# Binding a charged and hydrophobic surface on an SHSP domain-containing protein

A surface that mixes charged and hydrophobic groups poses a chemical problem: a binder must cover the nonpolar patches without stranding charges away from water. This site, on an SHSP domain-containing protein from Actinomycetota, combined an arginine-rich helix, a proline-rich loop, aromatic and acidic side chains, and a strand.

Target sequence: MIARFKERAAAVKRRPLPPVAGDERQMFIAQAQTDFQDFAMIGDASAEIEDGILVLRIDLRPDSAKKS

Starting minibinder, 92 residues: SMVLEEMRRLKEETERLVEELKSDPRFRGLADELRIDVDILSDLIALEEALIAGGASPEAIRNFEDFAEFIMGHNRPLIELSRLYARIIRAQ

Here is the predicted structure of the unmutated complex.
């Protein structure tokens, strides 16, 4: 499951940009940024089932803060 | 559940769009991205079915369905974008 979210994020980087300009182009770019950010974040999560609950843990600390 | 049925319907819609687009090399990248969404929806459907069959609490099911709705909120706009992109490219 988590590996597919990583794959989905990577696929956004290969998504074609249509030959449009102005606001339409910005909408396509913004949508791609949102897709990439959200799927990349999920792809970095640890996933567990705890008492029937899906738990996704995403460590948002900077890499320097994750080390003790 | 309504979310489980919605996932099934969305998966079928996405599969049909994949089949439509994969026949044209200009849209192969979008078809590949949409196929990943099909696989994600398949995983989510199977997991919810397993949670229900295993007797998961209403809270656990609601938690999972909130996540599933979040994922579908990314899948639906990709479908719309892909149809718009194909329409623009075909009109040239």
């Amino acid at each position: 499951m988590i590996a597919r979210f990583k794959e989905r994020a990577a696929a956004v980087k290969r998504r074609p940009l249509p030959p449009v300009a102005g606001d339409e182009r910005q909408m396509f770019i913004a949508q791609a940024q949102t897709d990439f950010q959200d799927f990349a974040m999920i792809g970095d999560a640890s996933a567990e089932i705890e008492d029937g609950i899906l738990v996704l843990r995403i460590d948002l600390r900077p890499d320097s803060a994750k080390k003790s | 559940s309504m979310v489980l049925e919605e996932m099934r319907r969305l998966k079928e819609e996405t599969e049909r769009l994949v089949e439509e687009l994969k026949s044209d090399p200009r849209f192969r990248g979008l078809a590949d991205e949409l196929r990943i969404d099909v696989d994600i929806l398949s995983d989510l459907i199977a997991l919810e079915e397993a949670l229900i069959a295993g007797g998961a609490s209403p809270e656990a099911i609601r938690n999972f369905e909130d996540f599933a709705e979040f994922i579908m909120g990314h899948n639906r706009p990709l479908i719309e974008l892909s149809r718009l992109y194909a329409r623009i490219i075909r009109a040239q």

All structures, and every gain or loss of binding, came from computation and were never checked by experiment. The binder met the target through its helices 2 and 3. Each mutant was made from, and compared with, the best design so far, called the incumbent.

## Helix 2 and the supporting scaffold

Changing isoleucine 40 to methionine and isoleucine 89 to leucine was predicted to impair binding. On helix 2, Met40 kept the target's Phe5 and Arg8 but exchanged Arg4 for Phe39. On helix 3, Leu89 lost the target's Pro19. Either substitution could have been responsible.

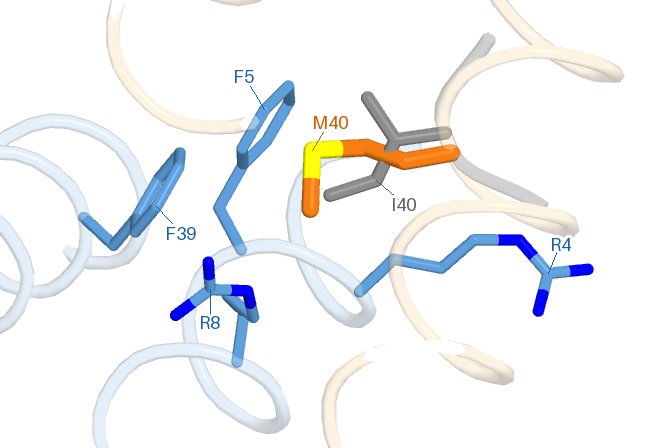
Isoleucine 40 to methionine, with the old side chain gray, the new one orange, and target Arg4, Phe5, Arg8 and Phe39 blue. Throughout, dashed lines are the polar contacts of just the one model drawn; some don't hold up in repeat predictions, and the text doesn't count them.

Glutamate 33 to tryptophan with isoleucine 88 to asparagine greatly impaired predicted binding. Binder Glu33 had formed salt bridges with target Arg8 and Arg15, whereas Ile88 had only grazed the target. The mutant could not be placed reliably, so the lost charge pairing was only a plausible cause.

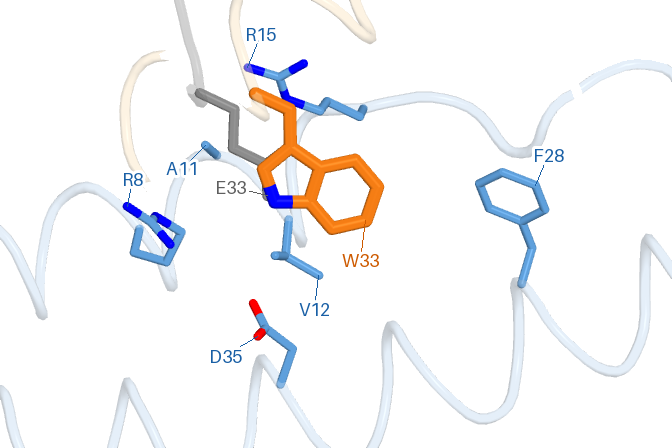
Glutamate 33 to tryptophan, with target Arg8, Ala11, Val12 and Arg15.

Leucine 30 to methionine, in helix 2, was predicted to impair binding. Met30 kept target Pro16 and added Arg15, but the binder lost contacts with target Gln31 and Gly52, suggesting an unfavorable shift elsewhere.

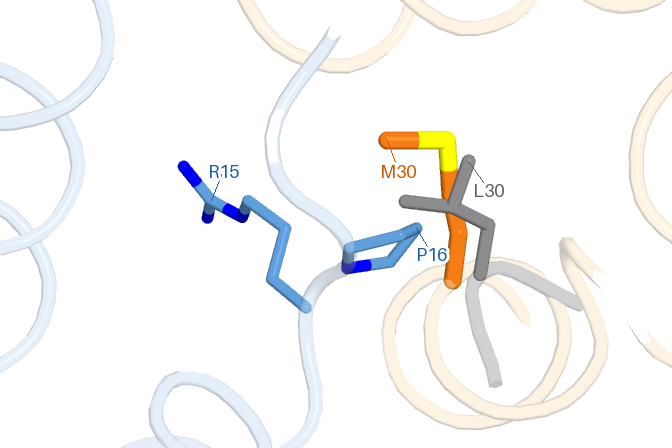
Leucine 30 to methionine, beside target Arg15 and Pro16.

Methionine 7 to leucine impaired computed binding. Neither side chain held a target contact from this position in helix 1. Contacts between helix 3 and the target's Gln31 and Pro19 changed or vanished, so the effect may have passed through the binder's fold.

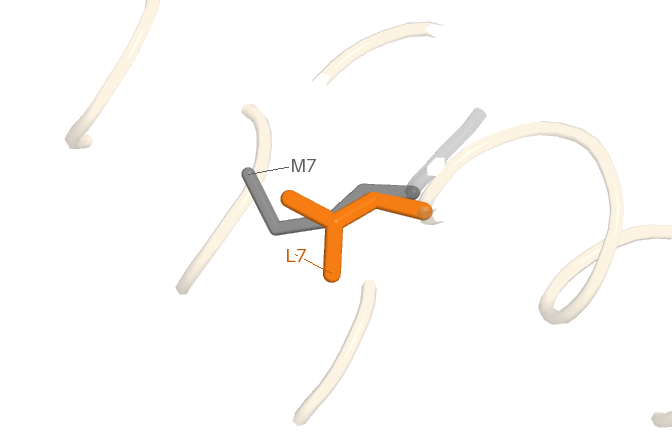
Methionine 7 to leucine, with no target residue close enough to draw.

## The C-terminal end of helix 3

Leucine 81 to arginine left predicted binding essentially unchanged, and the starting design remained the incumbent. Arg81 kept target Phe28 and formed a salt bridge with Glu24, but gave up packing against Arg15 and Gln31. Gain and loss apparently balanced.

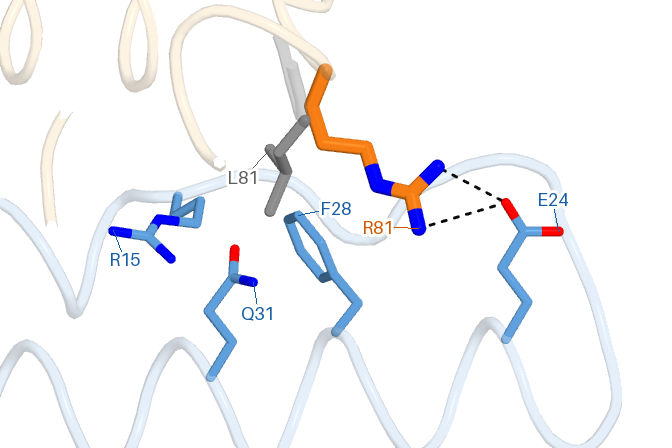
Leucine 81 to arginine, among target Arg15, Glu24, Phe28 and Gln31.

Leucine 84 to arginine was predicted to improve binding, and this mutant became the incumbent. Both side chains lay against target Phe28, and binder Ile89 lost its contact with target Pro19, so packing did not explain the gain. Arginine can rest on an aromatic ring while offering a positive charge, which may have suited the target's nearby Glu24.

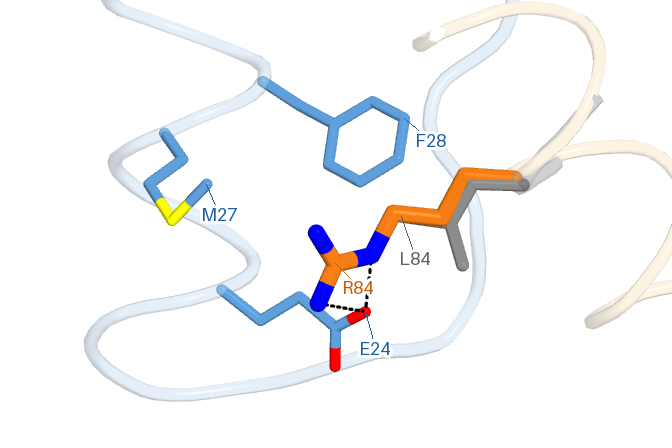
Leucine 84 to arginine, with target Glu24, Met27 and Phe28.

Together, phenylalanine 64 to isoleucine and isoleucine 88 to phenylalanine were expected to impair binding. The smaller Ile64 still met Leu54 on the target's strand, while position 88 traded target Pro18 and Val20 for Pro19. Either site might have fitted less well.

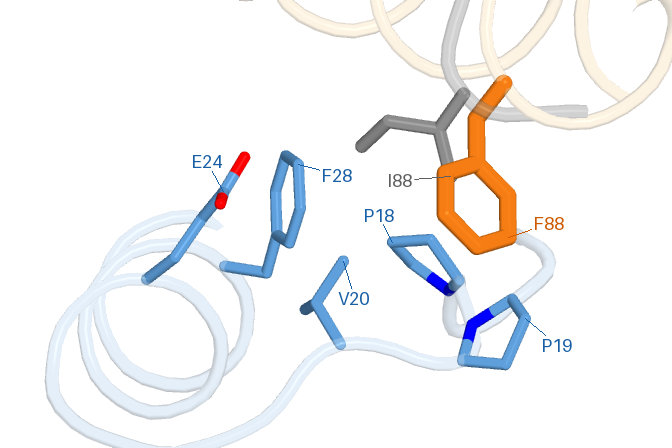
Isoleucine 88 to phenylalanine, near target Pro18, Pro19 and Val20.

For glutamine 92 to valine, the prediction was a large impairment of binding. The binder's terminal glutamine had only brushed target Pro19, and valine made no lasting contact. These small differences did not account for the result.

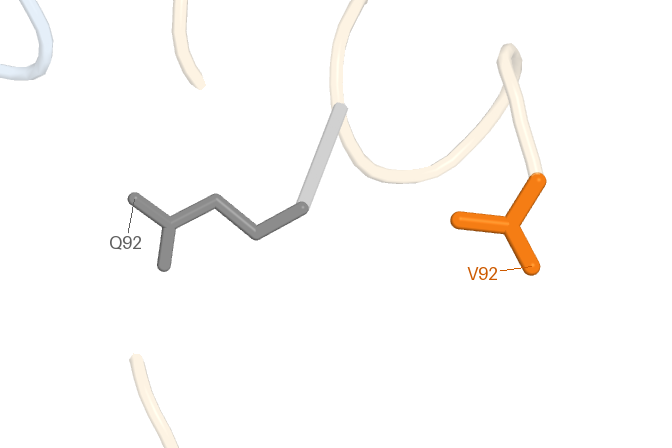
Glutamine 92 to valine, with the old binder laid onto the new pose and no target residue close enough to draw.

## The target's arginine-rich face

Leucine 30 to phenylalanine with aspartate 39 to leucine improved predicted binding, and both joined Arg84 in the incumbent. Phe30 reached beyond target Pro16 to Arg15 and Phe28, while Leu39 packed against target Arg4 without the former salt bridge. Binder Arg84 and Tyr85 also gained contact with target Met27 and Phe28, respectively. A larger aromatic cluster was a reasonable explanation, although neither substitution was tested alone.

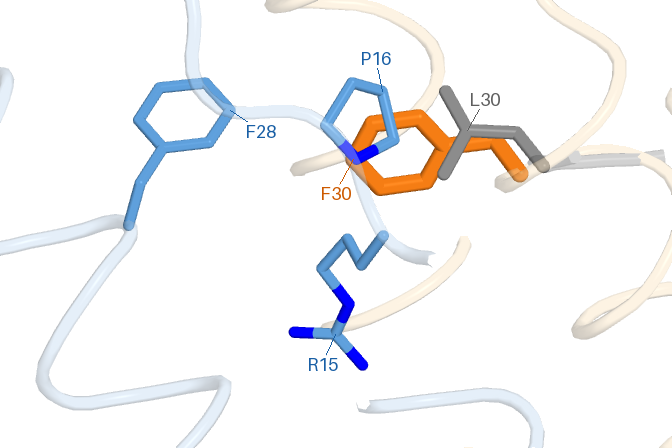
Leucine 30 to phenylalanine, with target Arg15, Pro16 and Phe28.

Glutamate 33 to arginine and isoleucine 40 to leucine were together predicted to impair binding severely. No dependable arrangement of the complex emerged. A positive charge replacing the partner of target Arg8 and Arg15 probably caused repulsion, though altered packing against target Phe5 could have contributed.

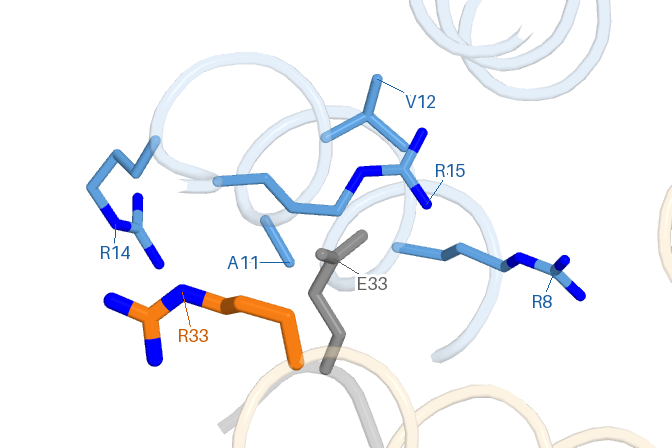
Glutamate 33 to arginine, near target Arg8, Arg14 and Arg15.

## Helix 3 along the target's strand and loop

The mutant combining alanine 60 to threonine with leucine 78 to tyrosine was predicted to impair binding. Tyr78 packed against target Arg8 and Arg15, which leucine had scarcely reached. However, Thr60 lost target Ile53, and binder Phe30 lost target Phe28.

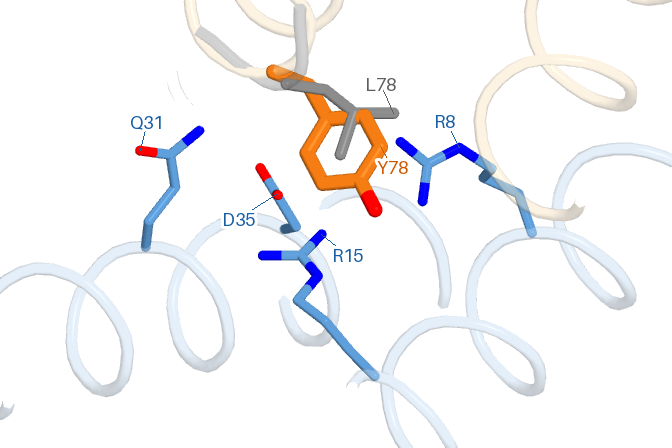
Leucine 78 to tyrosine, with target Arg8, Arg15, Gln31 and Asp35.

Alanine 60 to threonine, made alone, also impaired modelled binding. Alanine had sat against target Gly52 and Ile53, which threonine hardly touched, and binder Asn63 and Phe67 lost their contacts with target Leu54. The branched side chain seemed to hold the helix away from the strand.

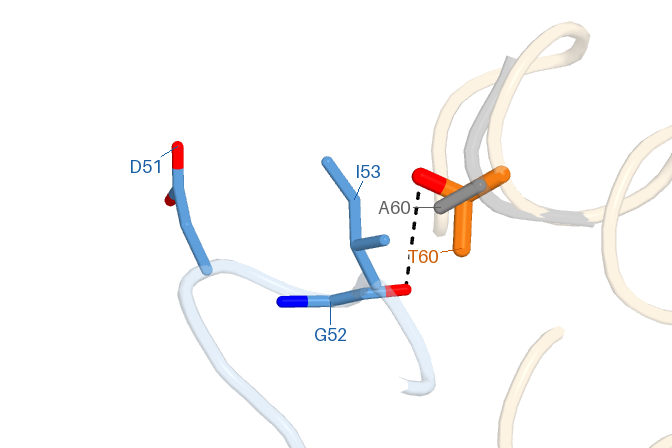
Alanine 60 to threonine, beside target Asp51, Gly52 and Ile53.

With leucine 78 to asparagine, binding was predicted to be impaired. Both residues merely skimmed target Arg8 and Arg15, so the contacts offered no explanation.

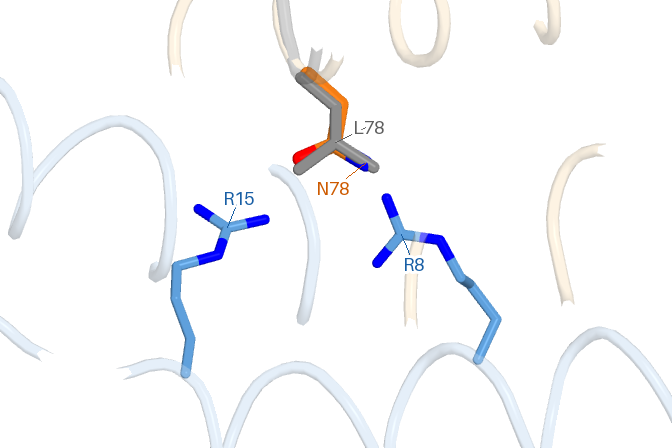
Leucine 78 to asparagine, near target Arg8 and Arg15.

Tyrosine 85 to tryptophan sharply impaired predicted binding. The larger ring kept target Pro16, Pro18 and Phe28 and added Arg15, Leu17 and Pro19. Meanwhile, binder Phe30, Leu81 and Arg84 lost target Phe28, Gln31 and Met27, respectively. Wider coverage of the loop apparently came at the expense of the neighboring target helix.

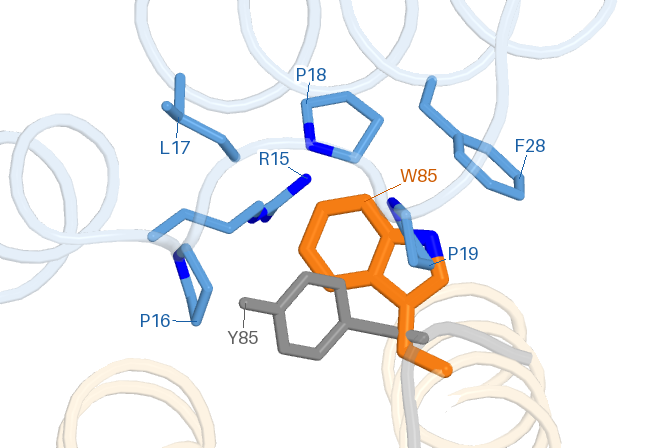
Tyrosine 85 to tryptophan, with target Arg15 through Pro19 and Phe28.

Leucine 78 to methionine was predicted to leave binding about the same, and was not retained. Met78 settled against target Arg15 and the backbone of binder Pro77 hydrogen-bonded to target Gln31. The separation of binder Phe30 from target Phe28 may have offset these gains.

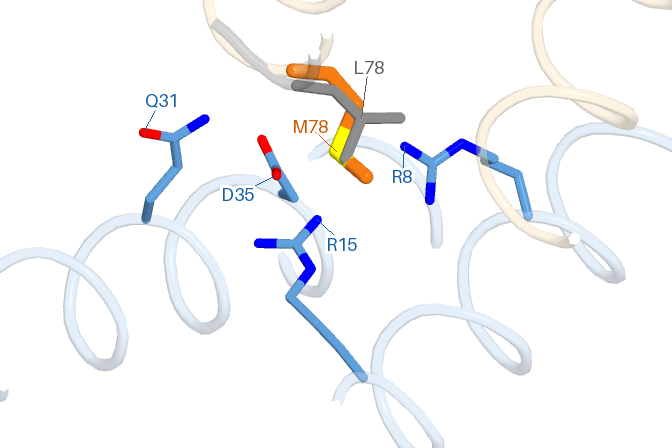
Leucine 78 to methionine, among target Arg8, Arg15, Gln31 and Asp35.

## The target's first helix and adjoining hydrophobic patch

Aspartate 43 to lysine with asparagine 63 to aspartate was expected to impair binding. On helix 2, position 43 lost its salt bridge with target Arg4 and touched Met1 instead. On helix 3, position 63 lost its hydrogen bond to the backbone of target Leu54, perhaps because aspartate lacks the amide's donor group. The two costs could not be separated.

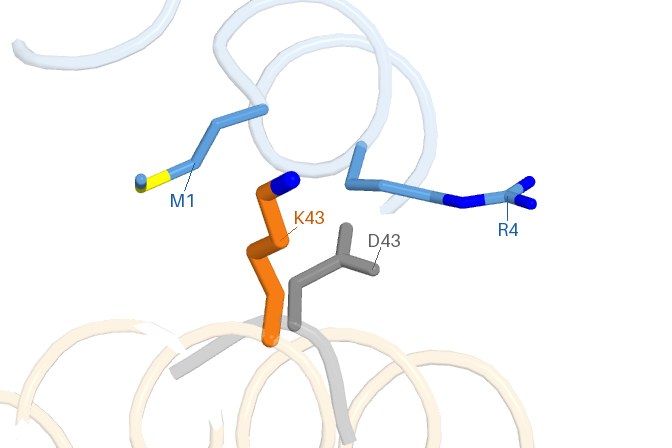
Aspartate 43 to lysine, with target Met1 and Arg4.

Changing isoleucine 36 to proline and isoleucine 71 to valine greatly impaired computed binding. Pro36 still touched target Glu7 and Arg8, and Val71 still met target Phe5, but binder Glu33 switched from target Arg8 to Arg14. Proline, which cannot donate a backbone hydrogen bond, may have distorted helix 2, and the shorter valine may have loosened packing.

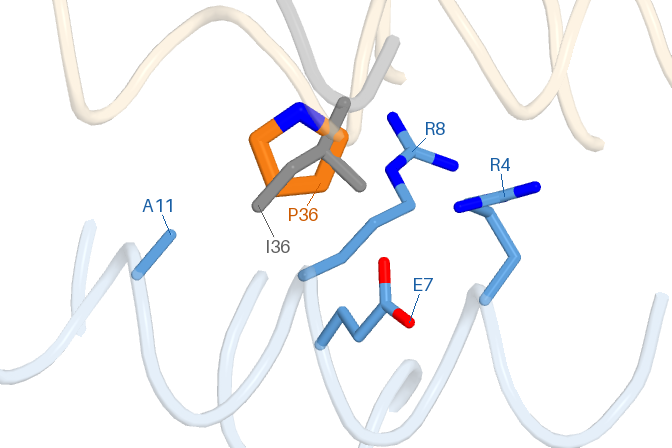
Isoleucine 36 to proline, near target Arg4, Glu7, Arg8 and Ala11.

Arginine 35 to tyrosine with phenylalanine 70 to tyrosine was predicted to impair binding substantially. Position 35, on helix 2, held no persistent target contact in either form. On helix 3, Tyr70 gained a hydrogen bond to target Asp38 but lost Ile42, and binder Phe30 parted from target Phe28. The new bond may not have repaid the lost packing, though an indirect effect of Tyr35 remained possible.

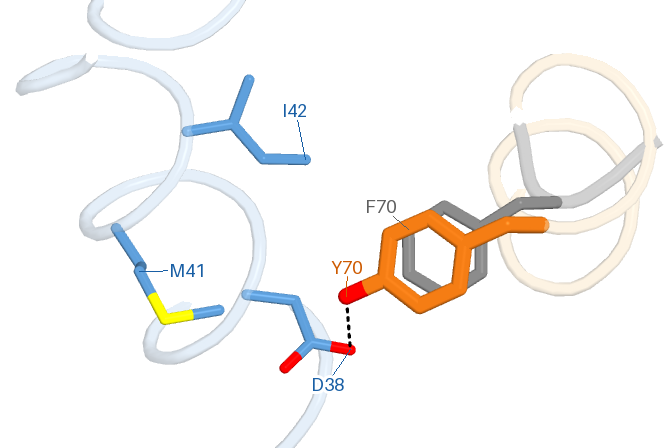
Phenylalanine 70 to tyrosine, with target Asp38, Met41 and Ile42.

Phenylalanine 67 to methionine with arginine 84 to tyrosine severely impaired predicted binding. Binder Phe67 had nestled among target Phe5, Ile42, Leu54 and Leu56. The incumbent's Arg84 had formed a salt bridge with target Glu24 while lying against Met27 and Phe28. Either loss could have mattered, but the mutant's placement was too uncertain to interpret.

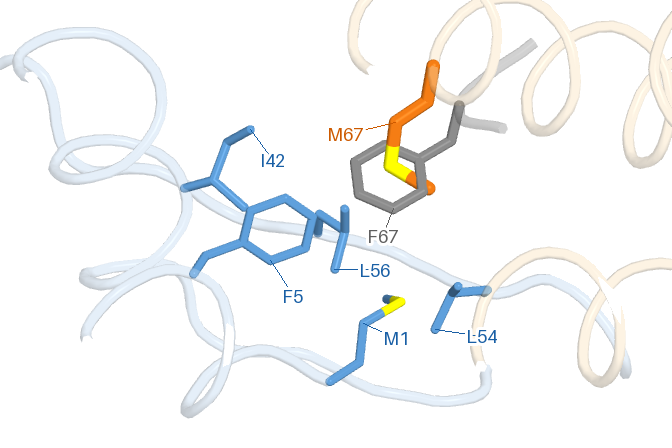
Phenylalanine 67 to methionine, among target Phe5, Ile42, Leu54 and Leu56.

## The whole interface

The best design carried leucine 30 to phenylalanine, aspartate 39 to leucine and leucine 84 to arginine. Its interface was modelled with confidence, and its predicted binding was far better than that of the starting design.

Final sequence: SMVLEEMRRLKEETERLVEELKSDPRFRGFADELRIDVLILSDLIALEEALIAGGASPEAIRNFEDFAEFIMGHNRPLIELSRRYARIIRAQ

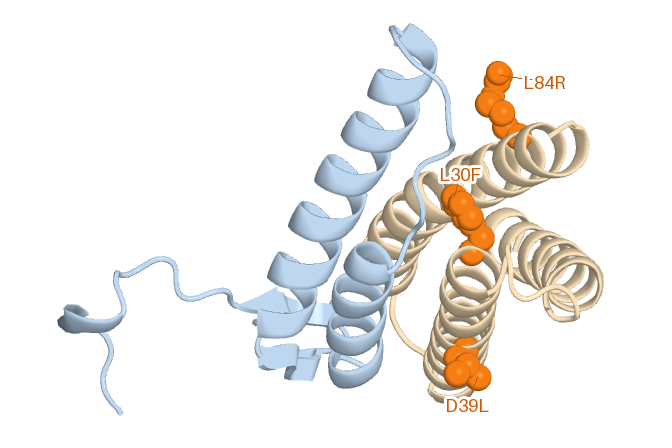
The final complex, with the target pale blue, the binder pale orange, and side chains that differ from the start as orange spheres.

On binder helix 2, the predictions favored acids facing the target's arginines: Glu33 with Arg8 and Arg15, Asp37 with Arg8, and Asp43 with Arg4. Binder Ile36 and Ile40 supplied packing between them, while an aromatic ring at position 30 and leucine at 39 were favored as a pair.

On helix 3, they favored a small Ala60 and a hydrogen-bonding Asn63 beside the target's strand, with Phe64, Phe67, Phe70 and Ile71 covering the hydrophobic patch. Binder Arg84 suited the region around target Glu24 and Phe28, and binder Tyr85 suited the proline-rich loop.

The predictions argued against extra bulk at binder positions 60 and 85, asparagine at 78 and, less explicably, leucine at 7 or valine at 92. Paired substitutions also cautioned against reversing the acidic charges, putting proline in helix 2, or replacing the phenylalanines of helix 3. Added contacts at one position were generally not favored when established packing was lost nearby.